# Substitutions in a nanobody directed at a glutaredoxin family protein

Target, a glutaredoxin family protein from Bacillota (possibly one domain of it): MVMIHFYTKKACLLCDEAKLMLEFFQDEYDFNVRECDIYTNDLWLEKYQLLIPCVKVNNAILDASQLNWETLRNFLDQYVGNKR

Starting binder, a nanobody (VHH) of 125 residues: EVQLVESGGGLVQPGGSLTLSCAASGFTVGSYSSAWYRQAPGKKRELVAGIGKRGTIRYMDSVKGRFTISRDNAKNSVYLQMNSLRAEDTAVYYCATLIDGSLLGSSSSSSPLLWGQGTLVTVSS

Structure prediction before any mutation:
Amino acid sequence: MVMIHFYTKKACLLCDEAKLMLEFFQDEYDFNVRECDIYTNDLWLEKYQLLIPCVKVNNAILDASQLNWETLRNFLDQYVGNKR
Amino acid sequence: EVQLVESGGGLVQPGGSLTLSCAASGFTVGSYSSAWYRQAPGKKRELVAGIGKRGTIRYMDSVKGRFTISRDNAKNSVYLQMNSLRAEDTAVYYCATLIDGSLLGSSSSSSPLLWGQGTLVTVSS
């Protein structure tokens, strides 16, 4: 089962929206989500603070500027692939 | 030919209720995930609630306990029941369905999000 890393923070409306979209697509795709609060890890904060909310699988990243329903579906098709 | 049409918006007092409807034509709405978005003046469009094709339901925290999304496959429609309305809920509400490109025939998009034109909800005393 594919693990998706979701980089996020508290008190972030865009992050809450992204989380809802991921939970929706668990209806259609078989993946797990690791929620990564960037303020709990200095390396995550350094790397992701300008990109959150962002979704990562292996080396592929879908950052806040790109993330919506259509792009997330395409990202999951490409990198998860195993529809339910 | 595929289309979503929202209805049920209007003017309502704080604490009041409205039911929004989203009627789908040209496809079976229950075969896809659908969501309600809203956009207040001067703000970005935000996700409010969603219903997955297998029935998973999710809400934005600010509307949990007040709004209920549902789907009626016999009527090919998605609904948003809005209770305990507040001034902050004033927005244009949009229905969206995550369809695939096979429904569009010769259309250019392969993974479109189908949008309705929206229905206005105004909460004011």

The site was a mostly helical surface of the target, formed by residues from D16 to E28 and from W69 to D77, with K83 in a loop. It mixed nonpolar side chains with charged ones, most of them acidic. Residues are numbered sequentially along each chain, not by an antibody convention, and CDR1 to CDR3 are the binder's variable loops. All structures and binding effects here are computed predictions, not measurements.

Variant 1. The starting design, as the first running best, received T56S+S111L in CDR2 and CDR3. It had no reliable position on the target, so neither old residue could be assigned contacts. Against this reference, predicted binding was worse. The variant could not be placed reliably either, which left the decline without a structural explanation.

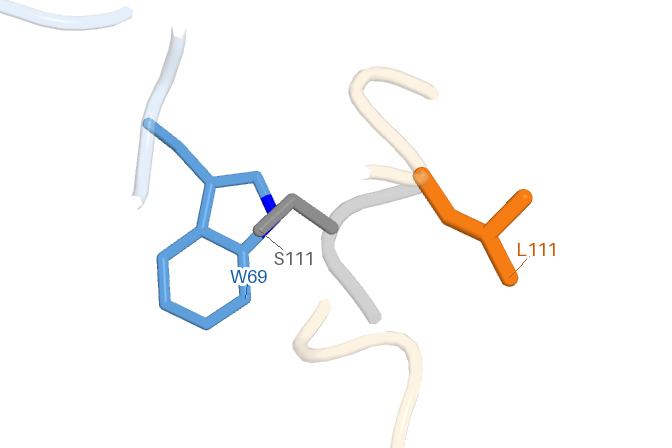
S111L near target W69, with the old binder laid onto the new pose, the old side chain in gray, the new in orange and the target residue in blue. Here and below, any dashes link polar atoms that lie close in one sampled model; some don't hold up in repeat predictions, and the text doesn't count them.

Variant 2. T56E put a longer, negatively charged side chain in place of the same CDR2 threonine, whose partners were unknown. The variant was predicted to be a worse binder than the running best. An added carboxylate may be unwelcome near an acidic surface, but the binding geometry remained too uncertain to confirm this.

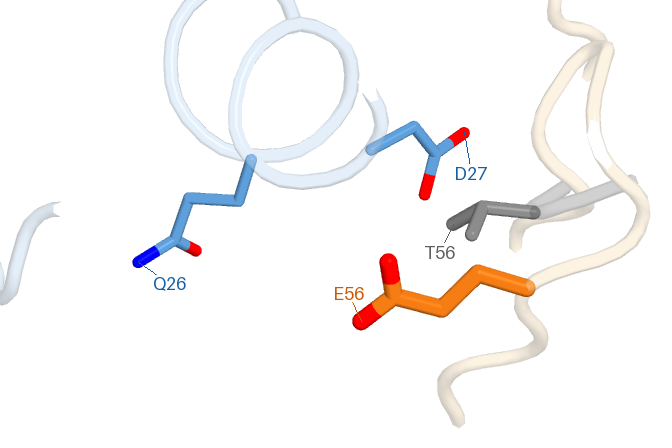
T56E, shown with target Q26 and D27.

Variant 3. T56S alone removed the methyl group of that threonine, still without assigned contacts, and kept its hydroxyl. The substitution was predicted to reduce affinity. No dependable complex emerged to explain why, but T56S was evidently unfavorable even without S111L.

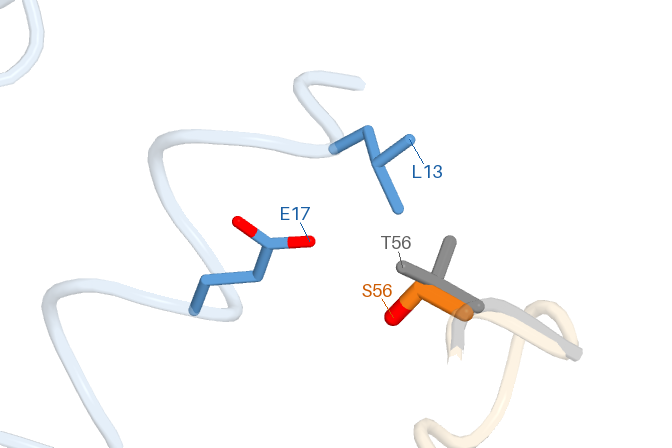
T56S near target L13 and E17, with the old binder laid onto the new pose.

Variant 4. S33G removed the side chain of a CDR1 serine whose contacts were likewise undefined. The variant was expected to bind more tightly than the running best, and S33G was carried forward. The binder now had a credible pose, in which G33 lay just within reach of target F24. Glycine probably made room for the aromatic ring, although its backbone flexibility may also have helped.

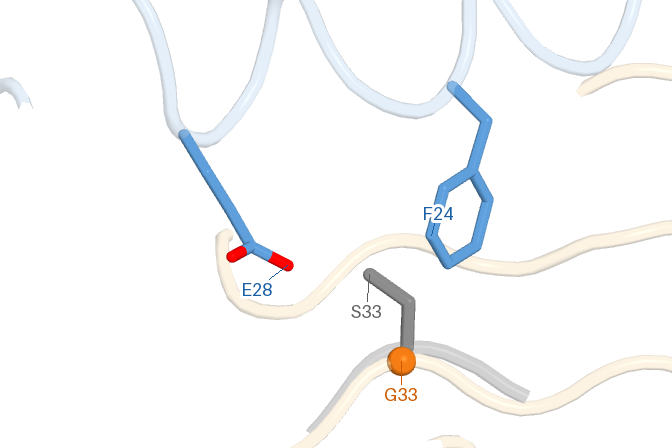
S33G, shown with target F24 and E28.

Variant 5. G52T+G101R replaced two glycines. G52 in CDR2 had grazed target F24 and D27, while G101 in CDR3 had no consistent partner. Computed affinity improved greatly over the running best, and both substitutions were kept. T52 rested against target E23 and F24. R101 formed a salt bridge with target D77 and lay against target R73 despite their shared positive charge. Elsewhere, binder Y37 gained a hydrogen bond to target E17. Around target D27, hydrogen bonds from binder R54 and T56 gave way to an R54 salt bridge and packing by K53. Both new side chains plausibly contributed, but their shares could not be separated.

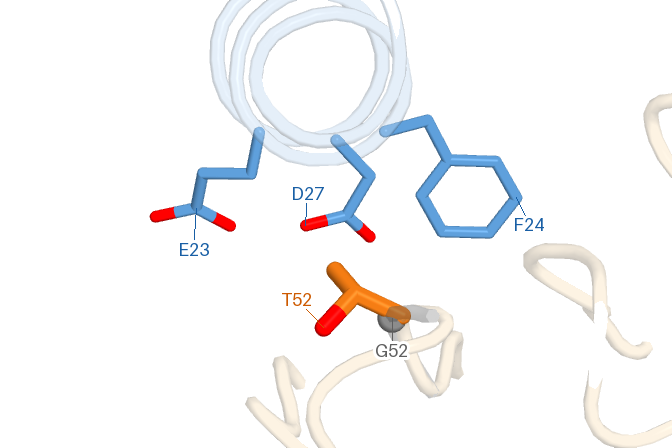
G52T near target E23, F24 and D27, with the old binder laid onto the new pose.

Variant 6. I51V+L98W shortened a CDR2 residue that had only brushed target F24 and enlarged a CDR3 leucine seated against target F24, F25 and W69. Predicted binding was far worse than for the running best. The binder no longer had a well-defined position. Tryptophan may have been too large for the space among those aromatic rings, although I51V could also have done harm.

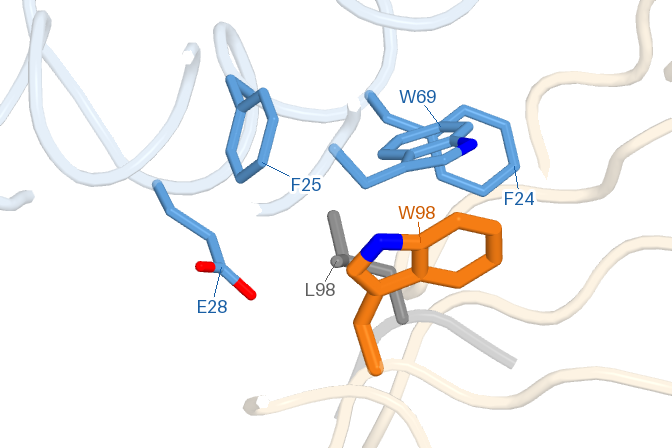
L98W, shown with target F24, F25, E28 and W69.

Variant 7. R101E reversed the charge of the residue that had paired with target D77 and leaned on target R73. The variant was modelled as a worse binder than the running best. E101 lost the salt bridge and made only marginal contact with R73. Glutamate might seem a natural partner for that arginine, but the result suggested that reaching D77 with a long, positive side chain was worth more.

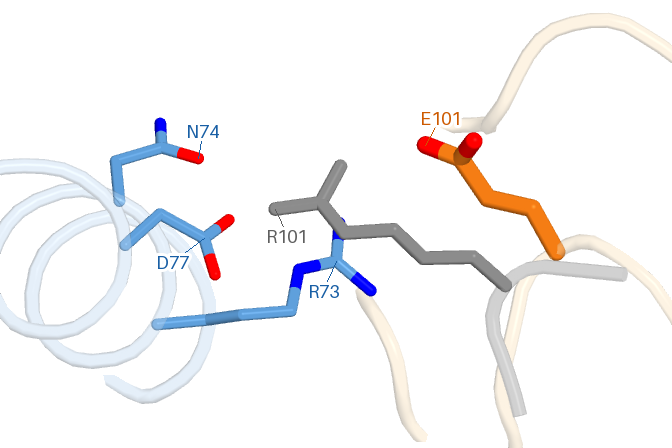
R101E, shown with target R73, N74 and D77.

Variant 8. K53Y replaced a CDR2 lysine that had packed against target D27 and hydrogen-bonded to it through the binder's backbone. The computed effect was a reduction in affinity. Y53 kept both interactions, so the contacts did not explain the decline. Loss of a positive charge beside the aspartate was one possible cause.

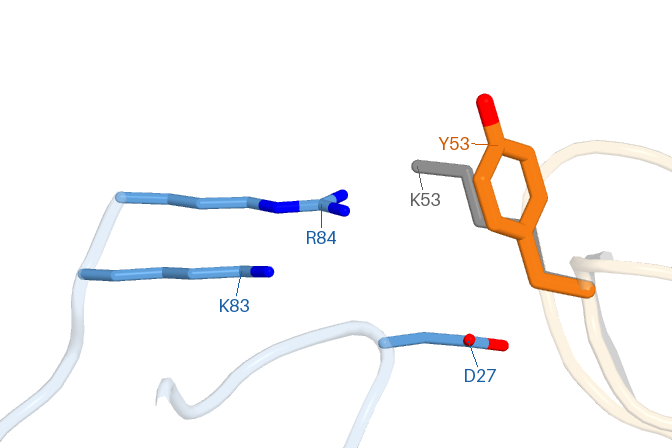
K53Y, shown with target D27, K83 and R84.

Variant 9. Y32N exchanged a CDR1 tyrosine, in faint contact with target E28, for a small amide. The variant was expected to bind about as well as the running best, which stayed unchanged. N32 had no lasting contact with the target, and binder R101 ceased to pack against target R73. Neither that packing nor the tyrosine ring appeared essential.

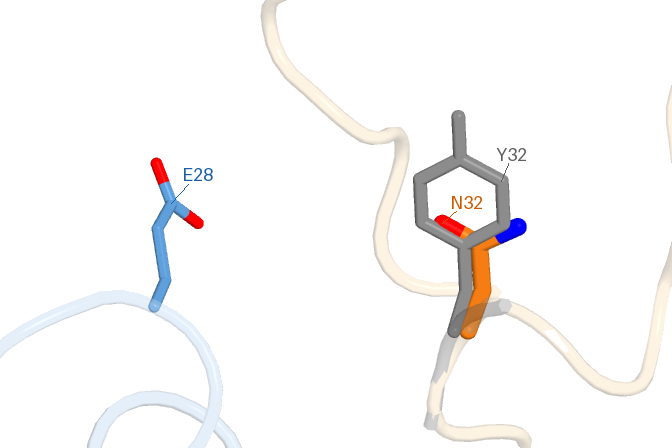
Y32N, shown with target E28.

Variant 10. L113I moved the branch point of a CDR3 side chain that had rested on target W69. In silico, affinity declined relative to the running best. I113 still met W69, so no lost contact accounted for the result. Branching nearer the backbone may have fitted the ring or the loop less well.

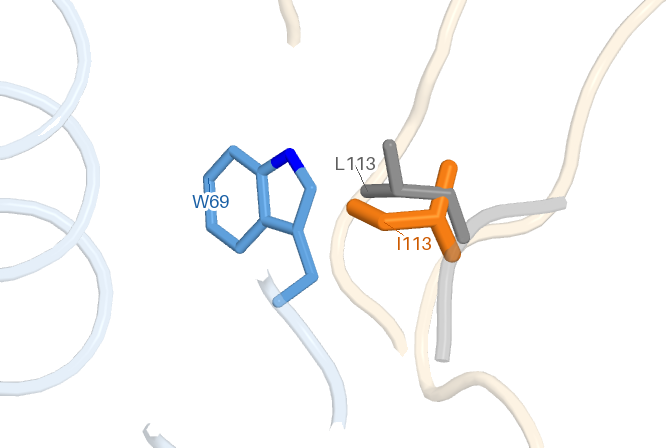
L113I, shown with target W69.

Variant 11. T52G+P112I removed the threonine lying against target E23 and F24, along with a CDR3 proline lying against target W69, E70 and R73. Compared with the running best, the prediction was much worse. The binder shifted, leaving G52 skimming target F24 and D27 and I112 scarcely reaching target E70. Binder R101 lost its contacts with target R73 and D77. Packing had thinned in two loops at once, which probably explained the loss, but neither substitution could be blamed alone.

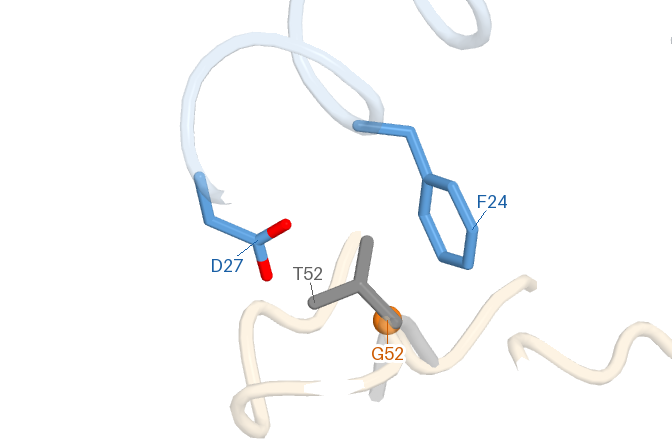
T52G near target F24 and D27, with the old binder laid onto the new pose.

Variant 12. L98V+S110R altered two CDR3 residues, the leucine against target F24, F25 and W69 and a serine at the edge of target E70. The variant was predicted to be a poorer binder than the running best. V98 retained the same aromatic partners and R110 packed against target E70, while binder R101 lost its packing on target R73. Valine may have filled the space less fully, or the added arginine may have disturbed its neighbors.

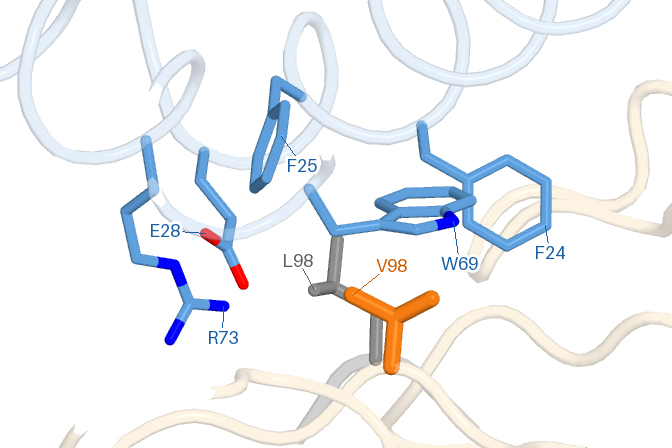
L98V, shown with target F24, F25, E28, W69 and R73.

Variant 13. Y32H put a smaller, polar ring in place of the tyrosine that had lightly touched target E28. The substitution was predicted to enhance affinity and became part of the running best. H32 made no persistent contact with the target, so the interface offered no direct explanation. Since asparagine had been neutral here, removing tyrosine was apparently not enough, and histidine may have favored a useful shape of CDR1.

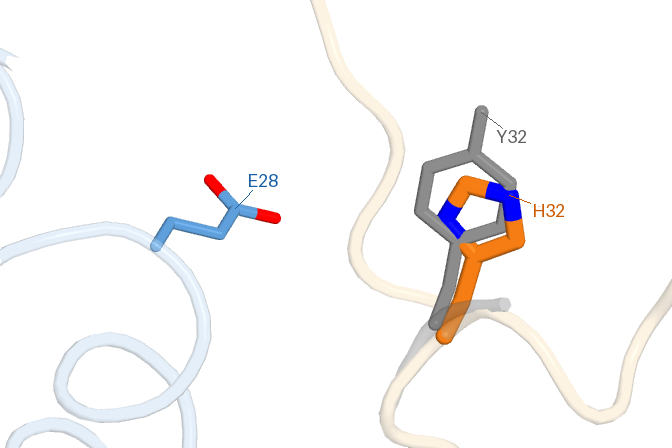
Y32H, shown with target E28.

Variant 14. G33A+S106G added a methyl group to the glycine bordering target F24 and removed a CDR3 side chain with no regular target contact. The variant was expected to bind far less tightly than the running best. Binder A33 and A35 both now packed against target F24, while G106 still had no partner. Added contact need not mean a better fit. Crowding at position 33 would agree with variant 4, although an effect of S106G on its loop could not be excluded.

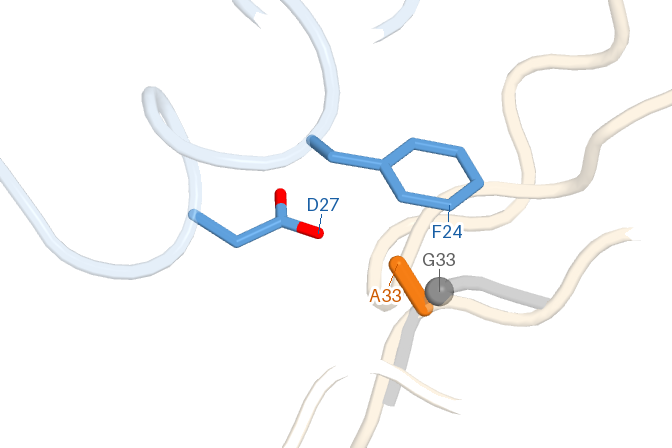
G33A, shown with target F24 and D27.

Variant 15. G33S restored the starting serine where glycine had just reached target F24. Computed affinity fell far below that of the running best. The binder could no longer be placed with confidence, even with H32, T52 and R101 present. This single substitution suggested that the whole arrangement depended on the space or backbone freedom that glycine provided.

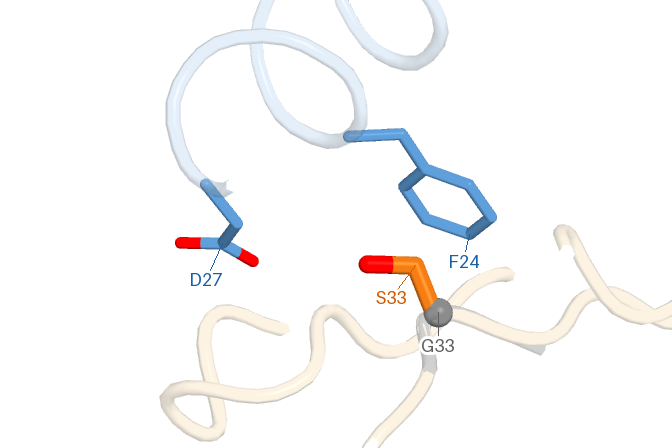
G33S near target F24 and D27, with the variant laid onto the earlier design's pose.

Variant 16. T52G+R101G restored two starting glycines. T52 had packed against target E23 and F24, and R101 in this running best had a hydrogen bond to target N74 besides its contacts with R73 and D77. The predicted result was far worse than the running best. G52 only grazed target F24 and D27, G101 had no stable partner, and the binder moved. Its Y37 left target E17 for W69, its L47 backbone hydrogen-bonded to E17, and its E46 came near that same negative residue. Binder K53 lost its packing on target D27, and R54 its salt bridge. As in variant 5, T52 and R101 together seemed to seat the wider interface.

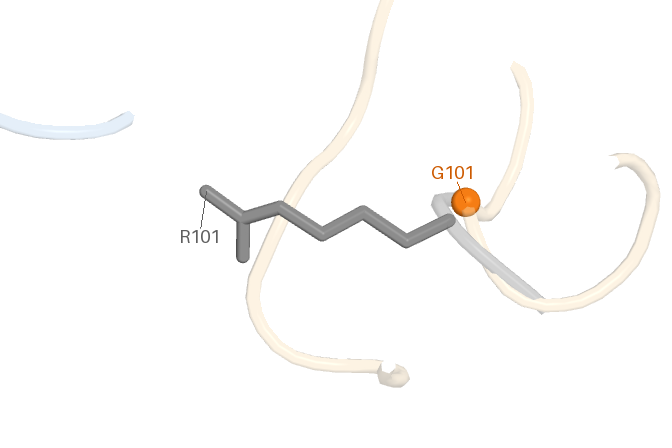
R101G, with the old binder laid onto the new pose and no target residue close enough to be drawn.

Variant 17. I99V trimmed one carbon from a CDR3 residue in slight contact with target R73. The substitution was predicted to be neutral for affinity and was not retained. V99 made the same glancing contact, which suggested that the extra carbon had contributed little.

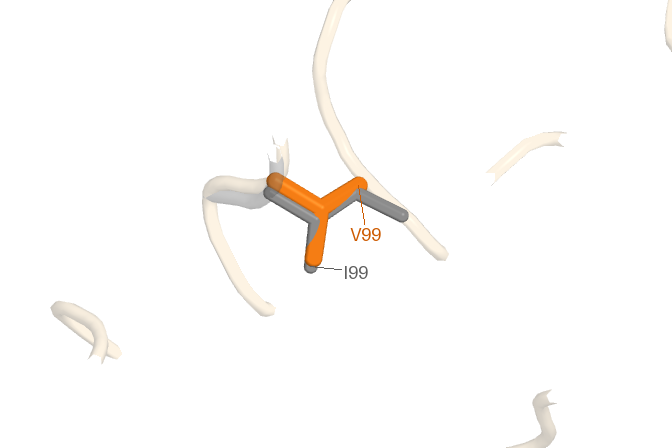
I99V, with no target residue close enough to be drawn.

Variant 18. G33I introduced a bulky, branched side chain at the glycine adjoining target F24. The variant was expected to bind much more weakly than the running best. I33 packed against target F24, F25 and W69, but the binder was displaced. Its Y37 lost the hydrogen bond to target E17, its T52 the packing on target E23, and its K53 the backbone hydrogen bond to target D27. Binder R54 gained a hydrogen bond to the backbone of D27. Local hydrophobic contact had apparently come at the expense of overall fit.

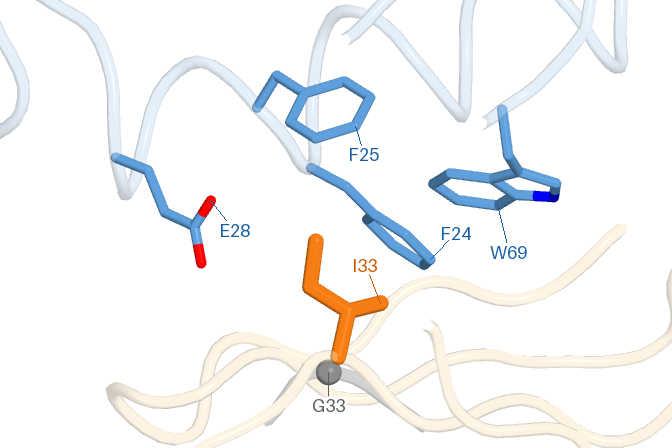
G33I near target F24, F25, E28 and W69, with the old binder laid onto the new pose.

Variant 19. G33S+R101E changed both the glycine beside target F24 and the arginine engaging target R73, N74 and D77. Modelled affinity declined steeply relative to the running best. There was no trustworthy pose from which to read contacts. Each substitution had been unfavorable alone, and G33S had already been sufficient to unsettle the complex.

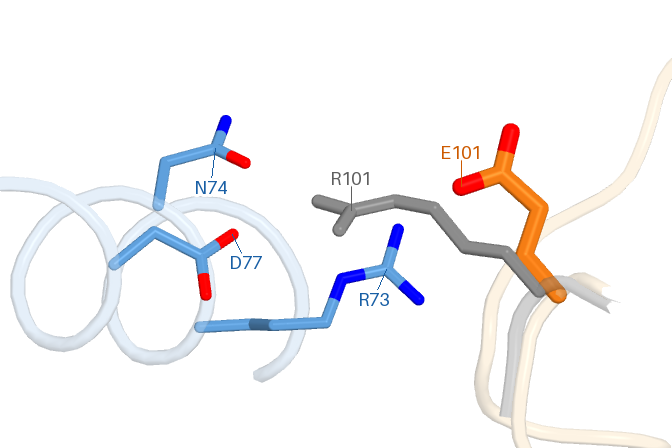
R101E near target R73, N74 and D77, with the variant laid onto the earlier design's pose.

The best design overall was variant 13, which carried Y32H+S33G+G52T+G101R. It had a confidently modelled interface and was predicted to bind far better than the starting design.

Final sequence: EVQLVESGGGLVQPGGSLTLSCAASGFTVGSHGSAWYRQAPGKKRELVAGITKRGTIRYMDSVKGRFTISRDNAKNSVYLQMNSLRAEDTAVYYCATLIDRSLLGSSSSSSPLLWGQGTLVTVSS

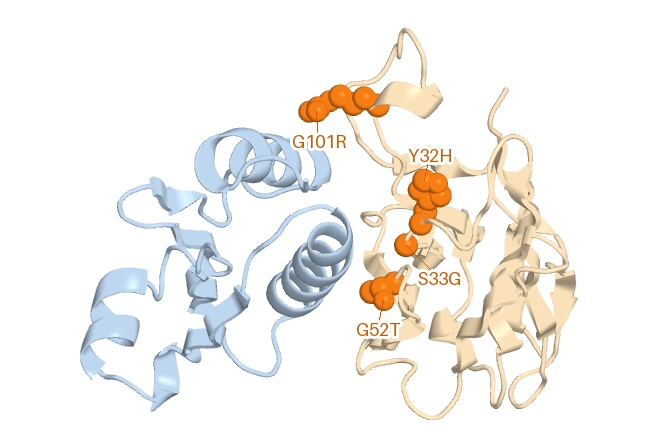
The whole final complex, with the target in pale blue, the binder in pale orange and the side chains that differ from the start as orange spheres.

The predictions favored a binder that fitted closely around the target's aromatic residues F24, F25 and W69 without crowding them. The clearest preference was for glycine at binder position 33, beside target F24. Leucine suited position 98, against the aromatic group, and position 113, against target W69. Compact side chains completed the packing, with binder T52 on target E23 and F24 and binder P112 on target W69, E70 and R73. The evidence for positions 52, 98 and 112 came only from paired substitutions.

Around this center, the predictions favored positive side chains facing the target's acids, notably binder R101 at target D77 and binder K53 at target D27. The final model also held salt bridges from binder R54 to target D27 and from binder R58 to target E23, and hydrogen bonds from binder S110 to target E70 and R73. The framework took part through residues that were never varied: Y37 hydrogen-bonded to target E17 and W69, L47 lay against target E17 and L20, and M60 lay against target D16. Histidine was preferred at binder position 32 for reasons the contacts did not reveal, and position 99 accepted isoleucine or valine.

The predictions argued against adding a side chain at binder position 33, an acid at 101, tyrosine at 53 or isoleucine at 113. They also disfavored the combinations that resized L98 or stripped position 52 back to glycine. Extra contact with the target's aromatic residues brought no predicted benefit when it displaced the rest of the binder.